How does an antibody grip a helical surface crowded with both kinds of charge? This site, on a DUF305 domain-containing protein from Alphaproteobacteria, mixes acidic and basic side chains with small nonpolar patches, so a group that attracts one residue may repel its neighbor. All structures and binding outcomes here are computer predictions, not measurements.

Target sequence: MQNYRIDNLHPEISMKPALLAAFLLAPLPLLAQEADHSGHMMHGNESPATMAFMEANMKMHGAMEIEYTGDADIDFVRGMIAHHQGAIDMARVVLEHGDDPEVKKLAEEIIAAQESEIRWMTEWLEKNGG

Starting antibody Fv: VH: EVQLVQSGAEVKKPGSSVKVSCKASGYTFRYYDISWVRQAPGQGLEWMGEISPLSGITYYAQKFQGRVTITADESTSTAYMELSSLRSEDTAVYYCARDDATDYGPLYWGQGTLVTVSS VL: NFMLTQPHSVSESPGKTVTISCTRSSGSIGSDYVQWYQQRPGSAPTTVIYRDSKRLSGVPDRFSGSIDSSSNSASLTISGLKTEDEADYYCQSYDTIYMRAVFGGGTKLTVL

Modelled complex:
């Protein structure tokens, strides 16, 4: 009776590929267009949606600049809360400015899943001194 | 136009509960969090908690943990805040607010609901 | 957990400029957006500034918000001060790690 597996692997781990795909759906035009803050960014085509995506990206970048404690568990959880909030922010931009009902449904699913994970991470930090 | 219309003023006895409603219009209700903020007479704004109507996830200020319940009903676009075991210190104006699209705090405010707790 | 500290009161004459500060006790002021609310006596709060420096629709451009990383503070600046600007003003930020809003204690602006 010595053949057992570690049973601490959660379904959340198996769900992470879908969440990672959602992260990779960050709007590529924003990432490609905003690097230099020159007149290129302001080429007269800045929509409210583009400005909202740029703002969400800037905020997430700043929020992820946490001061590392050296504890990998705490540092991961703190960084992932900020990262998840950034994904939620981008999804809400799509809900506010998007037209495609399938993309909006994906955005809602992303928000719900990541709000659930943030709740877990927040509770974990409260228990573990983060 | 975003509008948040709250239920009317209430007079309550100590030890009882109050449930305040907040009916939202002018936007898609499930897309934005609702915060609850109270203000005792002559005092500042005090955050009580929030709900995501999309996920049903709530956060409460530690001071109110165990006494406050925040809920949302998508079918009526209405949020509720229930505060139990009322004391005279709970006399305040209670506000609901719709948060910013990025979930960073109140953006549009309800008119407020006065709750008076007296014997 | 952090606190936001505002002066208890400020006063200034019509036509002048006033600045109301909002100092964060721990962590960086730049980590989380700051909002500013105006509350006239007997009324609900209204948003004047959100996301550090954006004016809500209908707010005059003489209202501005700014962040100062060196003093770890946010500021609300009101230029061309008018008597209708007399109100209480609150700053607010959000702790995204523990998912809770934090309000400053409020500042009473008197226009003399």

Numbering runs sequentially along each chain. Binder residues are marked VH or VL, and unmarked residues belong to the target. Each mutant is built on the baseline, the best design so far, and compared with it.

What is the predicted binding consequence of VH R30L + VL Y33F + VL M99D? A steep decline. Originally, VH R30 in CDR-H1 forms a salt bridge with E108, VL Y33 in CDR-L1 hydrogen-bonds to E55 and lies against K59, and VL M99 in CDR-L3 rests on I118. The mutant cannot be placed reliably, so its contacts are unknown. Losing the bridge and putting a carboxylate beside nonpolar I118 are plausible costs.

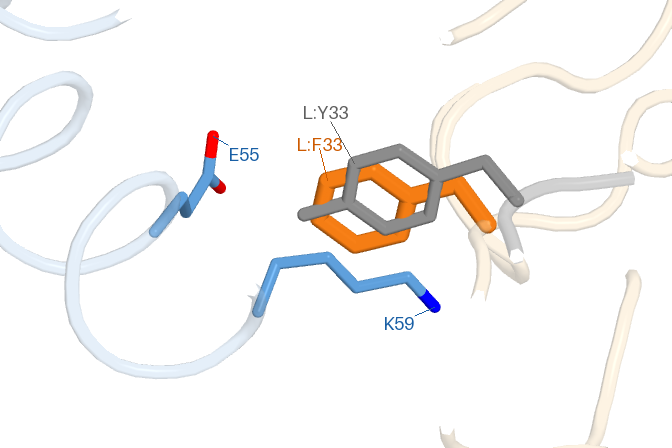
VL Y33F is shown with E55 and K59, with the old side chain gray, the new one orange and target residues blue. The close-ups each come from a single predicted structure, whose polar contacts are dashed; the discussion ignores those that don't recur across predictions.

Can VH D33V + VL D32A out-bind the baseline in the model? Yes, it can, and both substitutions are kept. VH D33 pairs with R92 but also sits near the like charge of E115. The valine makes no lasting contact, nor does either residue at VL 32. Relief from repulsion may outweigh the lost salt bridge, though neither substitution is tested alone.

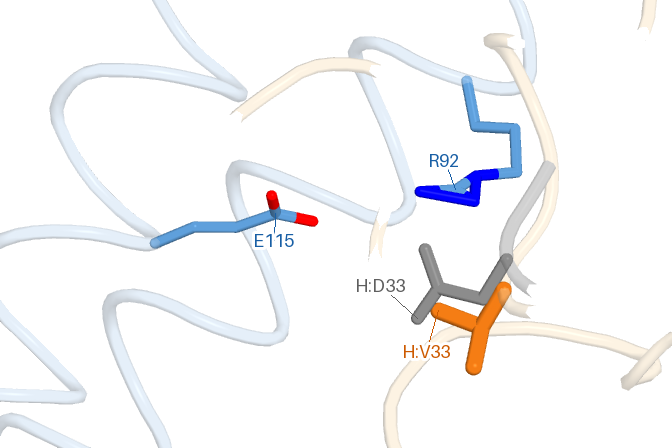
VH D33V is shown with R92 and E115.

Will VH R30K + VH Y104R strengthen predicted binding? No, it weakens. The lysine preserves the bridge to E108. In CDR-H3, VH Y104 leans on K59 and D89 and hydrogen-bonds to the latter, whereas arginine pairs with E115, close to positive R92. Nearby VH T102 loses its hydrogen bonds to R92 and E115 and contacts K59 and D89 instead. Repulsion and this rearrangement may cost more than the new bridge repays.

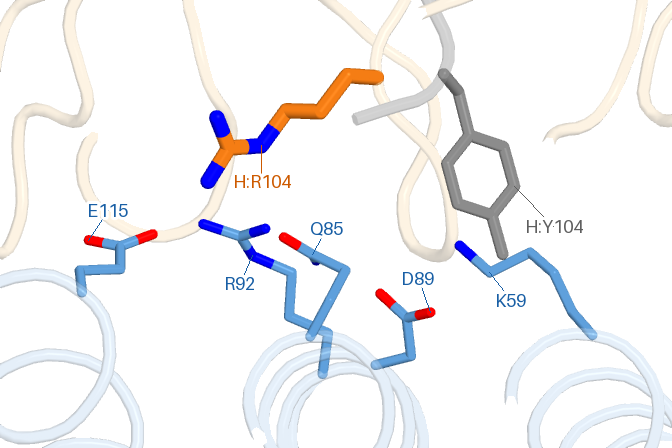
VH Y104R is shown with K59, D89, R92 and E115.

Would VH L54I + VH Y104K change modelled binding? No, it is essentially the same, and the baseline stays. In CDR-H2, leucine covers E108 and I111, while isoleucine covers I111 and A112. The lysine gives up the tyrosine's contacts and only grazes Q85. Those contacts may be dispensable, or offset by gains such as a hydrogen bond from VH S52 to R92.

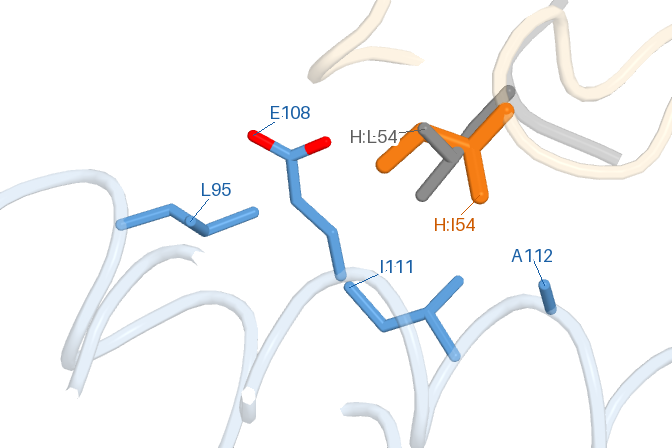
VH L54I is shown with E108, I111 and A112.

If the binder carried VH L54I + VH D103S + VL K54Y, would predicted binding get stronger? Yes, it would, and all three join the baseline. The isoleucine adds A112 to the leucine's contacts. Serine at VH 103 abandons a salt bridge to K59 and contact with Q85, but removes a negative charge near D89. In CDR-L2, tyrosine replaces the lysine's bridge to E55 with packing and a hydrogen bond. The binder shifts, and VL R51 pairs with E96. Less repulsion and fuller packing may both contribute.

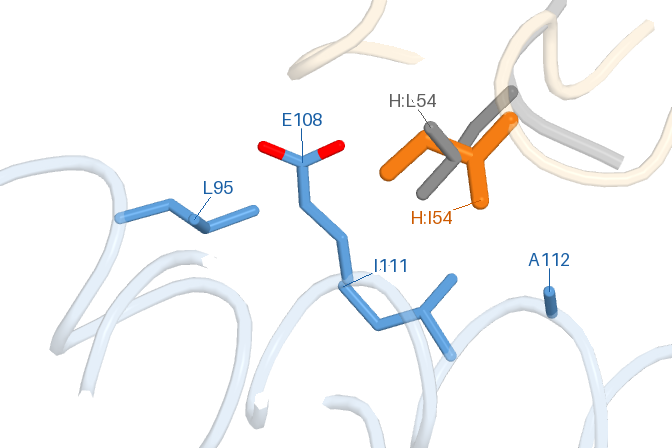
VH L54I is shown with L95, E108, I111 and A112.

How does VH T58P + VH A101L + VL T96Y affect computed binding? It falls sharply. Proline retains the backbone hydrogen bond to R119. Leucine presses on R92 and E96, which alanine only brushes, and tyrosine trades a backbone hydrogen bond to Q85 for packing on A63 and Q85. The binder moves, separating VH I54 from E108 and switching VL R51 from E96 to E55. The added bulk may pry it out of a better fit.

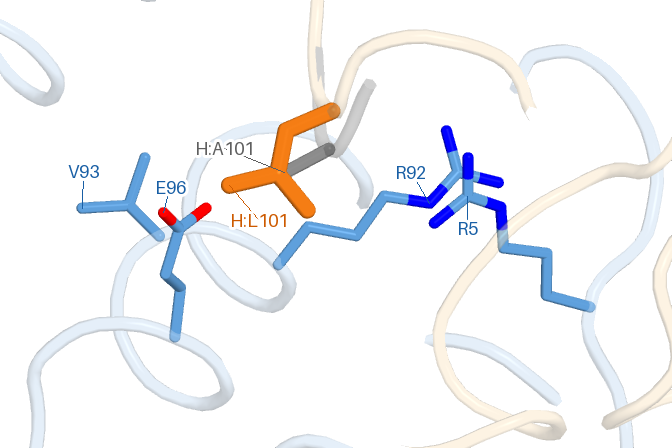
VH A101L is shown with R92, V93 and E96.

Can VH T58P + VL G30I + VL Y33F beat the baseline's predicted binding? No, it ties, and none is kept. VH 58 and VL 30 bond to R119 and K59 respectively through their backbones, and both bonds survive the new side chains. Phenylalanine keeps the tyrosine's contact with K59 and adds E55. A largely preserved interface fits the tie.

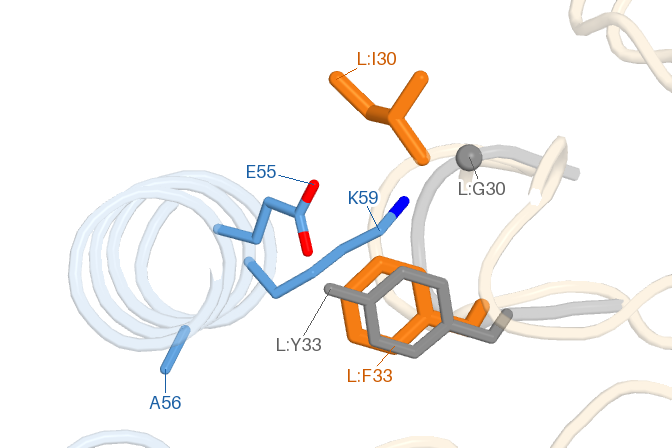
VL Y33F and VL G30I are shown with E55, A56 and K59.

Will VH Y31M + VH S52K + VH Y104L let the modelled binder engage more strongly? No, far less strongly. In the baseline, VH Y31 lies on L95 and E108 and bonds to R92 through its backbone, VH S52 bonds to R92 and E115, and VH Y104 bonds to D89. The mutant docks differently, with methionine near I74, R78 and the target's C-terminus, lysine on E67 and leucine just reaching G62. A long cation may fit poorly beside R92, but so broad a change obscures the cause.

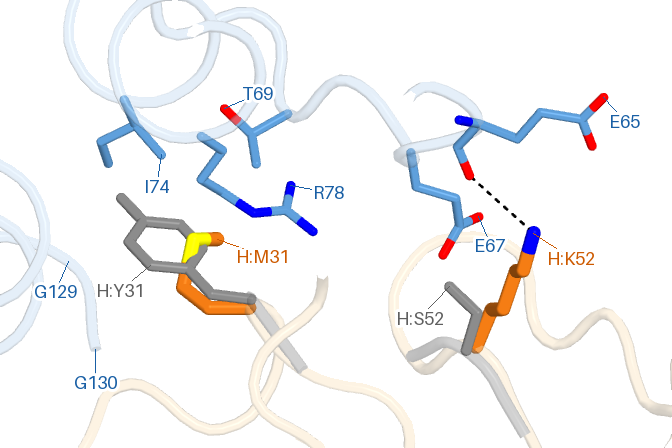
VH Y31M and VH S52K are shown with E67, I74, R78 and G130, with the old binder laid onto the new pose.

Would VL G30K + VL Y33F + VL M99Q alter predicted binding? Yes, it strengthens, and this mutant becomes the baseline. Lysine keeps the backbone bond to K59, and phenylalanine again spans E55 and K59. Glutamine stays on I118, as methionine does, and adds a hydrogen bond to Q85. As the binder resettles, VL S31 meets A63 and VL I97 meets R78. A neutral amide seems suited to this partly polar spot, although the gain belongs to the set.

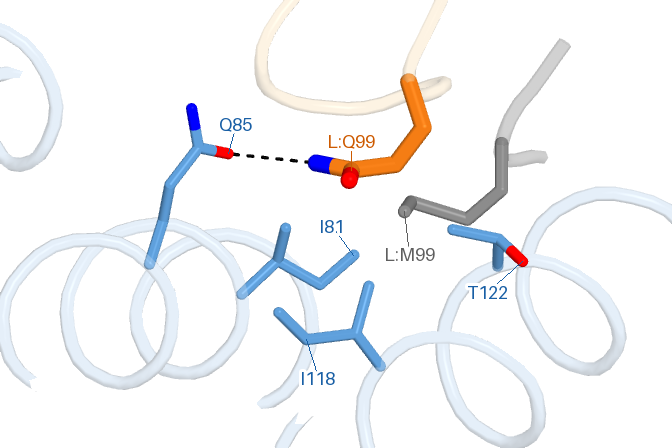
VL M99Q is shown with I81, Q85, I118 and T122.

If the binder carried VH Y32L + VH Y104F + VL D52E, would computed binding rise? No, it would weaken instead. Leucine loses the tyrosine's hydrogen bond to E96 and scarcely reaches R92. Phenylalanine still covers Q85 and D89 but cannot hydrogen-bond to D89. Glutamate preserves the aspartate's bridge to K59, while the binder shifts and VL R51 leaves E96. The lost polar contacts are likely costs, perhaps especially at E96, since an earlier mutant ties without VH Y104.

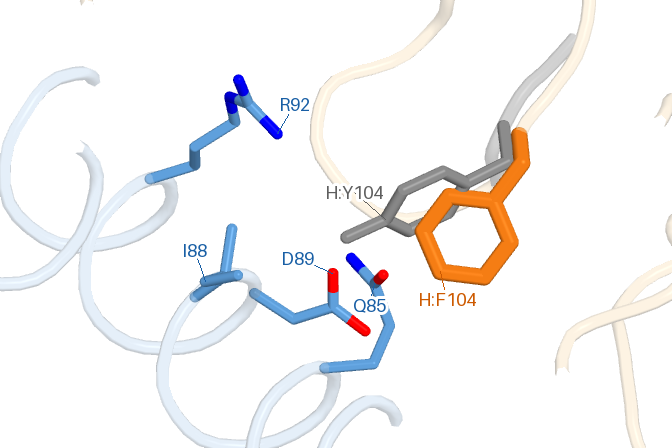
VH Y104F is shown with Q85, I88, D89 and R92.

What does VL R51F + VL D52W + VL Y98Q do to predicted binding? It causes a large decline. Salt bridges to E96 and K59 give way to a phenylalanine skimming E55 and a tryptophan lying on K59. Glutamine loses the tyrosine's packing on E126 and its bond to the G130 backbone. In the shifted complex, VH D99 pairs with R92, but VH Y31 and VH S52 lose their bonds to it. Aromatic bulk may be a poor replacement for matched charges here.

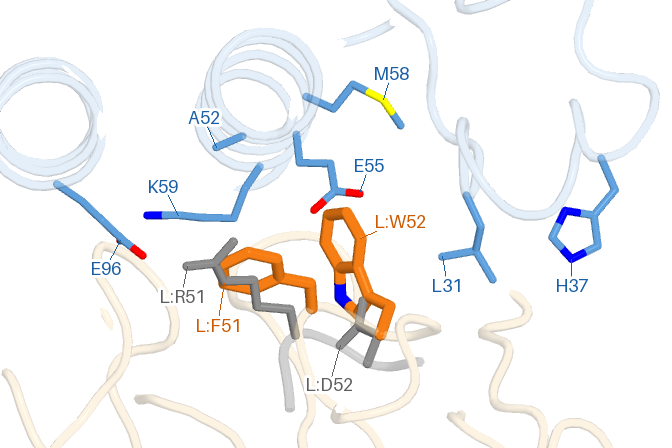
VL D52W and VL R51F are shown with E55, K59 and E96.

Can VH I54H + VH T102A + VH Y108L out-bind the baseline in the model? No, it falls far short. Histidine keeps the isoleucine's partners and adds a bond to the E108 backbone. Alanine touches D89 as threonine does, and VH 108 goes from no stable contact to grazing the target's Y4. These contacts do not explain the drop, though the accompanying shift parts VH S52 from R92 and VL R51 from E96.

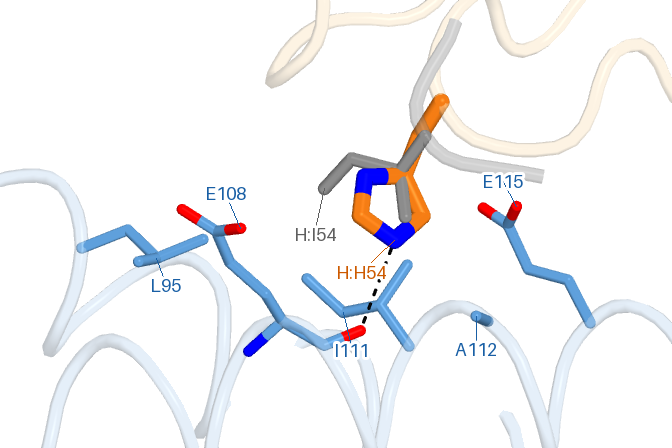
VH I54H is shown with E108, I111 and A112.

Will VL R55G + VL Y94T + VL I97L tighten predicted binding? No, it loosens. VL 55 has no stable target contact either way, and threonine loses the tyrosine's faint touch on Q85. Leucine keeps R78 and adds L125 and a backbone bond to T122, yet the binder moves and VL Q99 loses its bond to Q85. The two smaller side chains may leave the loops less well supported.

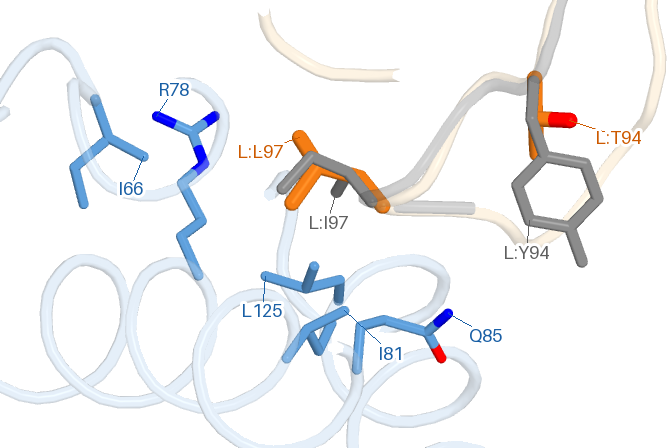
VL I97L and VL Y94T are shown with R78, Q85 and L125.

Would VL F33Y + VL S57Y leave the binder binding any differently? Yes, more weakly, by prediction. The restored tyrosine stays on K59 but exchanges packing on E55 for a bond to its backbone, and the binder shifts. Neither residue at VL 57 holds the target. A plain ring may suit VL 33 better in this baseline, but an earlier tie includes the reverse swap, and VL S57Y could act indirectly.

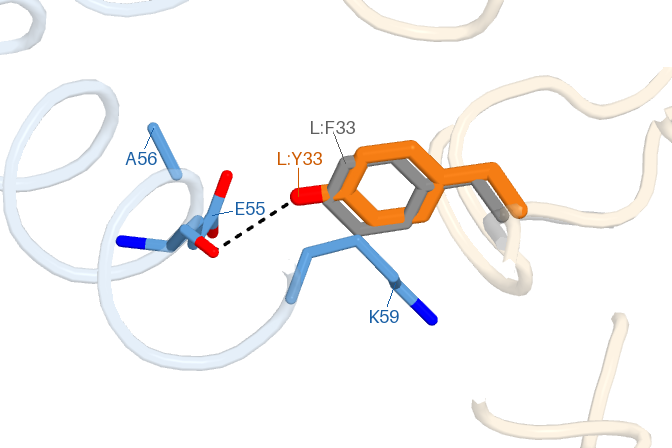
VL F33Y is shown with E55, A56 and K59.

If the binder carried VH Y32H + VL L56D + VL S57N, would its expected affinity rise? No, it would fall. Histidine loses the tyrosine's bond to E96, and VL R51 turns from E96 to E55. Neither substituted VL position has a lasting target contact before or after, so releasing E96 is the most visible candidate for the loss.

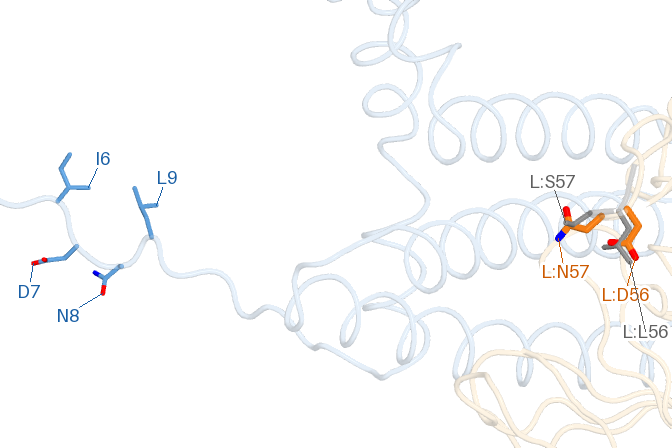
VL S57N and VL L56D are shown with the target's I6, D7, N8 and L9.

The best design carries VH D33V + L54I + D103S and VL G30K + D32A + Y33F + K54Y + M99Q. It is predicted to bind far better than the start, with a confidently modelled interface.

Final sequence: VH: EVQLVQSGAEVKKPGSSVKVSCKASGYTFRYYVISWVRQAPGQGLEWMGEISPISGITYYAQKFQGRVTITADESTSTAYMELSSLRSEDTAVYYCARDDATSYGPLYWGQGTLVTVSS VL: NFMLTQPHSVSESPGKTVTISCTRSSGSIKSAFVQWYQQRPGSAPTTVIYRDSYRLSGVPDRFSGSIDSSSNSASLTISGLKTEDEADYYCQSYDTIYQRAVFGGGTKLTVL

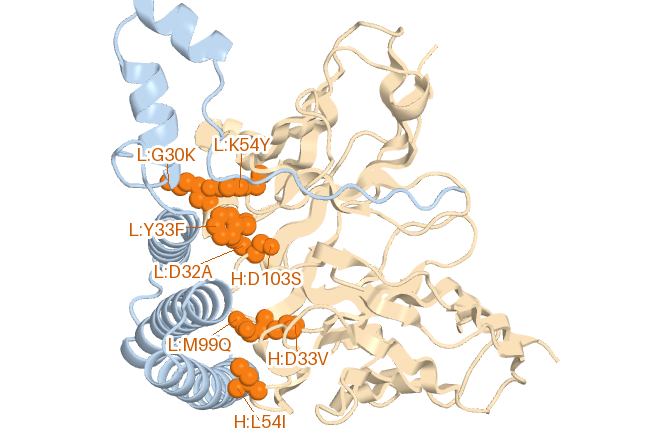
The final complex shows the target in pale blue, the binder in pale orange and the changed side chains as orange spheres.

The predictions favor charges with a clear partner: VH R30 with E108, VL R51 with E96, VL D52 with K59 and VL R100 with E126. They favor neutral residues at VH 33 and VH 103, where aspartate meets attraction and repulsion together. Packing comes from VH Y31 on L95 and E108, aliphatic VH I54 on I111 and A112, the rings of VL F33 and VL Y54 on E55, and VL Y98 on E126. Neutral polar groups supply hydrogen bonds: VH Y32 to E96, small VH S52 to R92 and E115, VH Y104 to D89 and VL Q99 to Q85. VL 30 and VH 58 bind through the backbone and appear more tolerant.

The predictions disfavor mutants that release E96, crowd R92 with positive charge, add bulk at VH 101 and VL 96, or put an acid at VL 99. Because every mutant combines substitutions, each of these preferences remains an inference.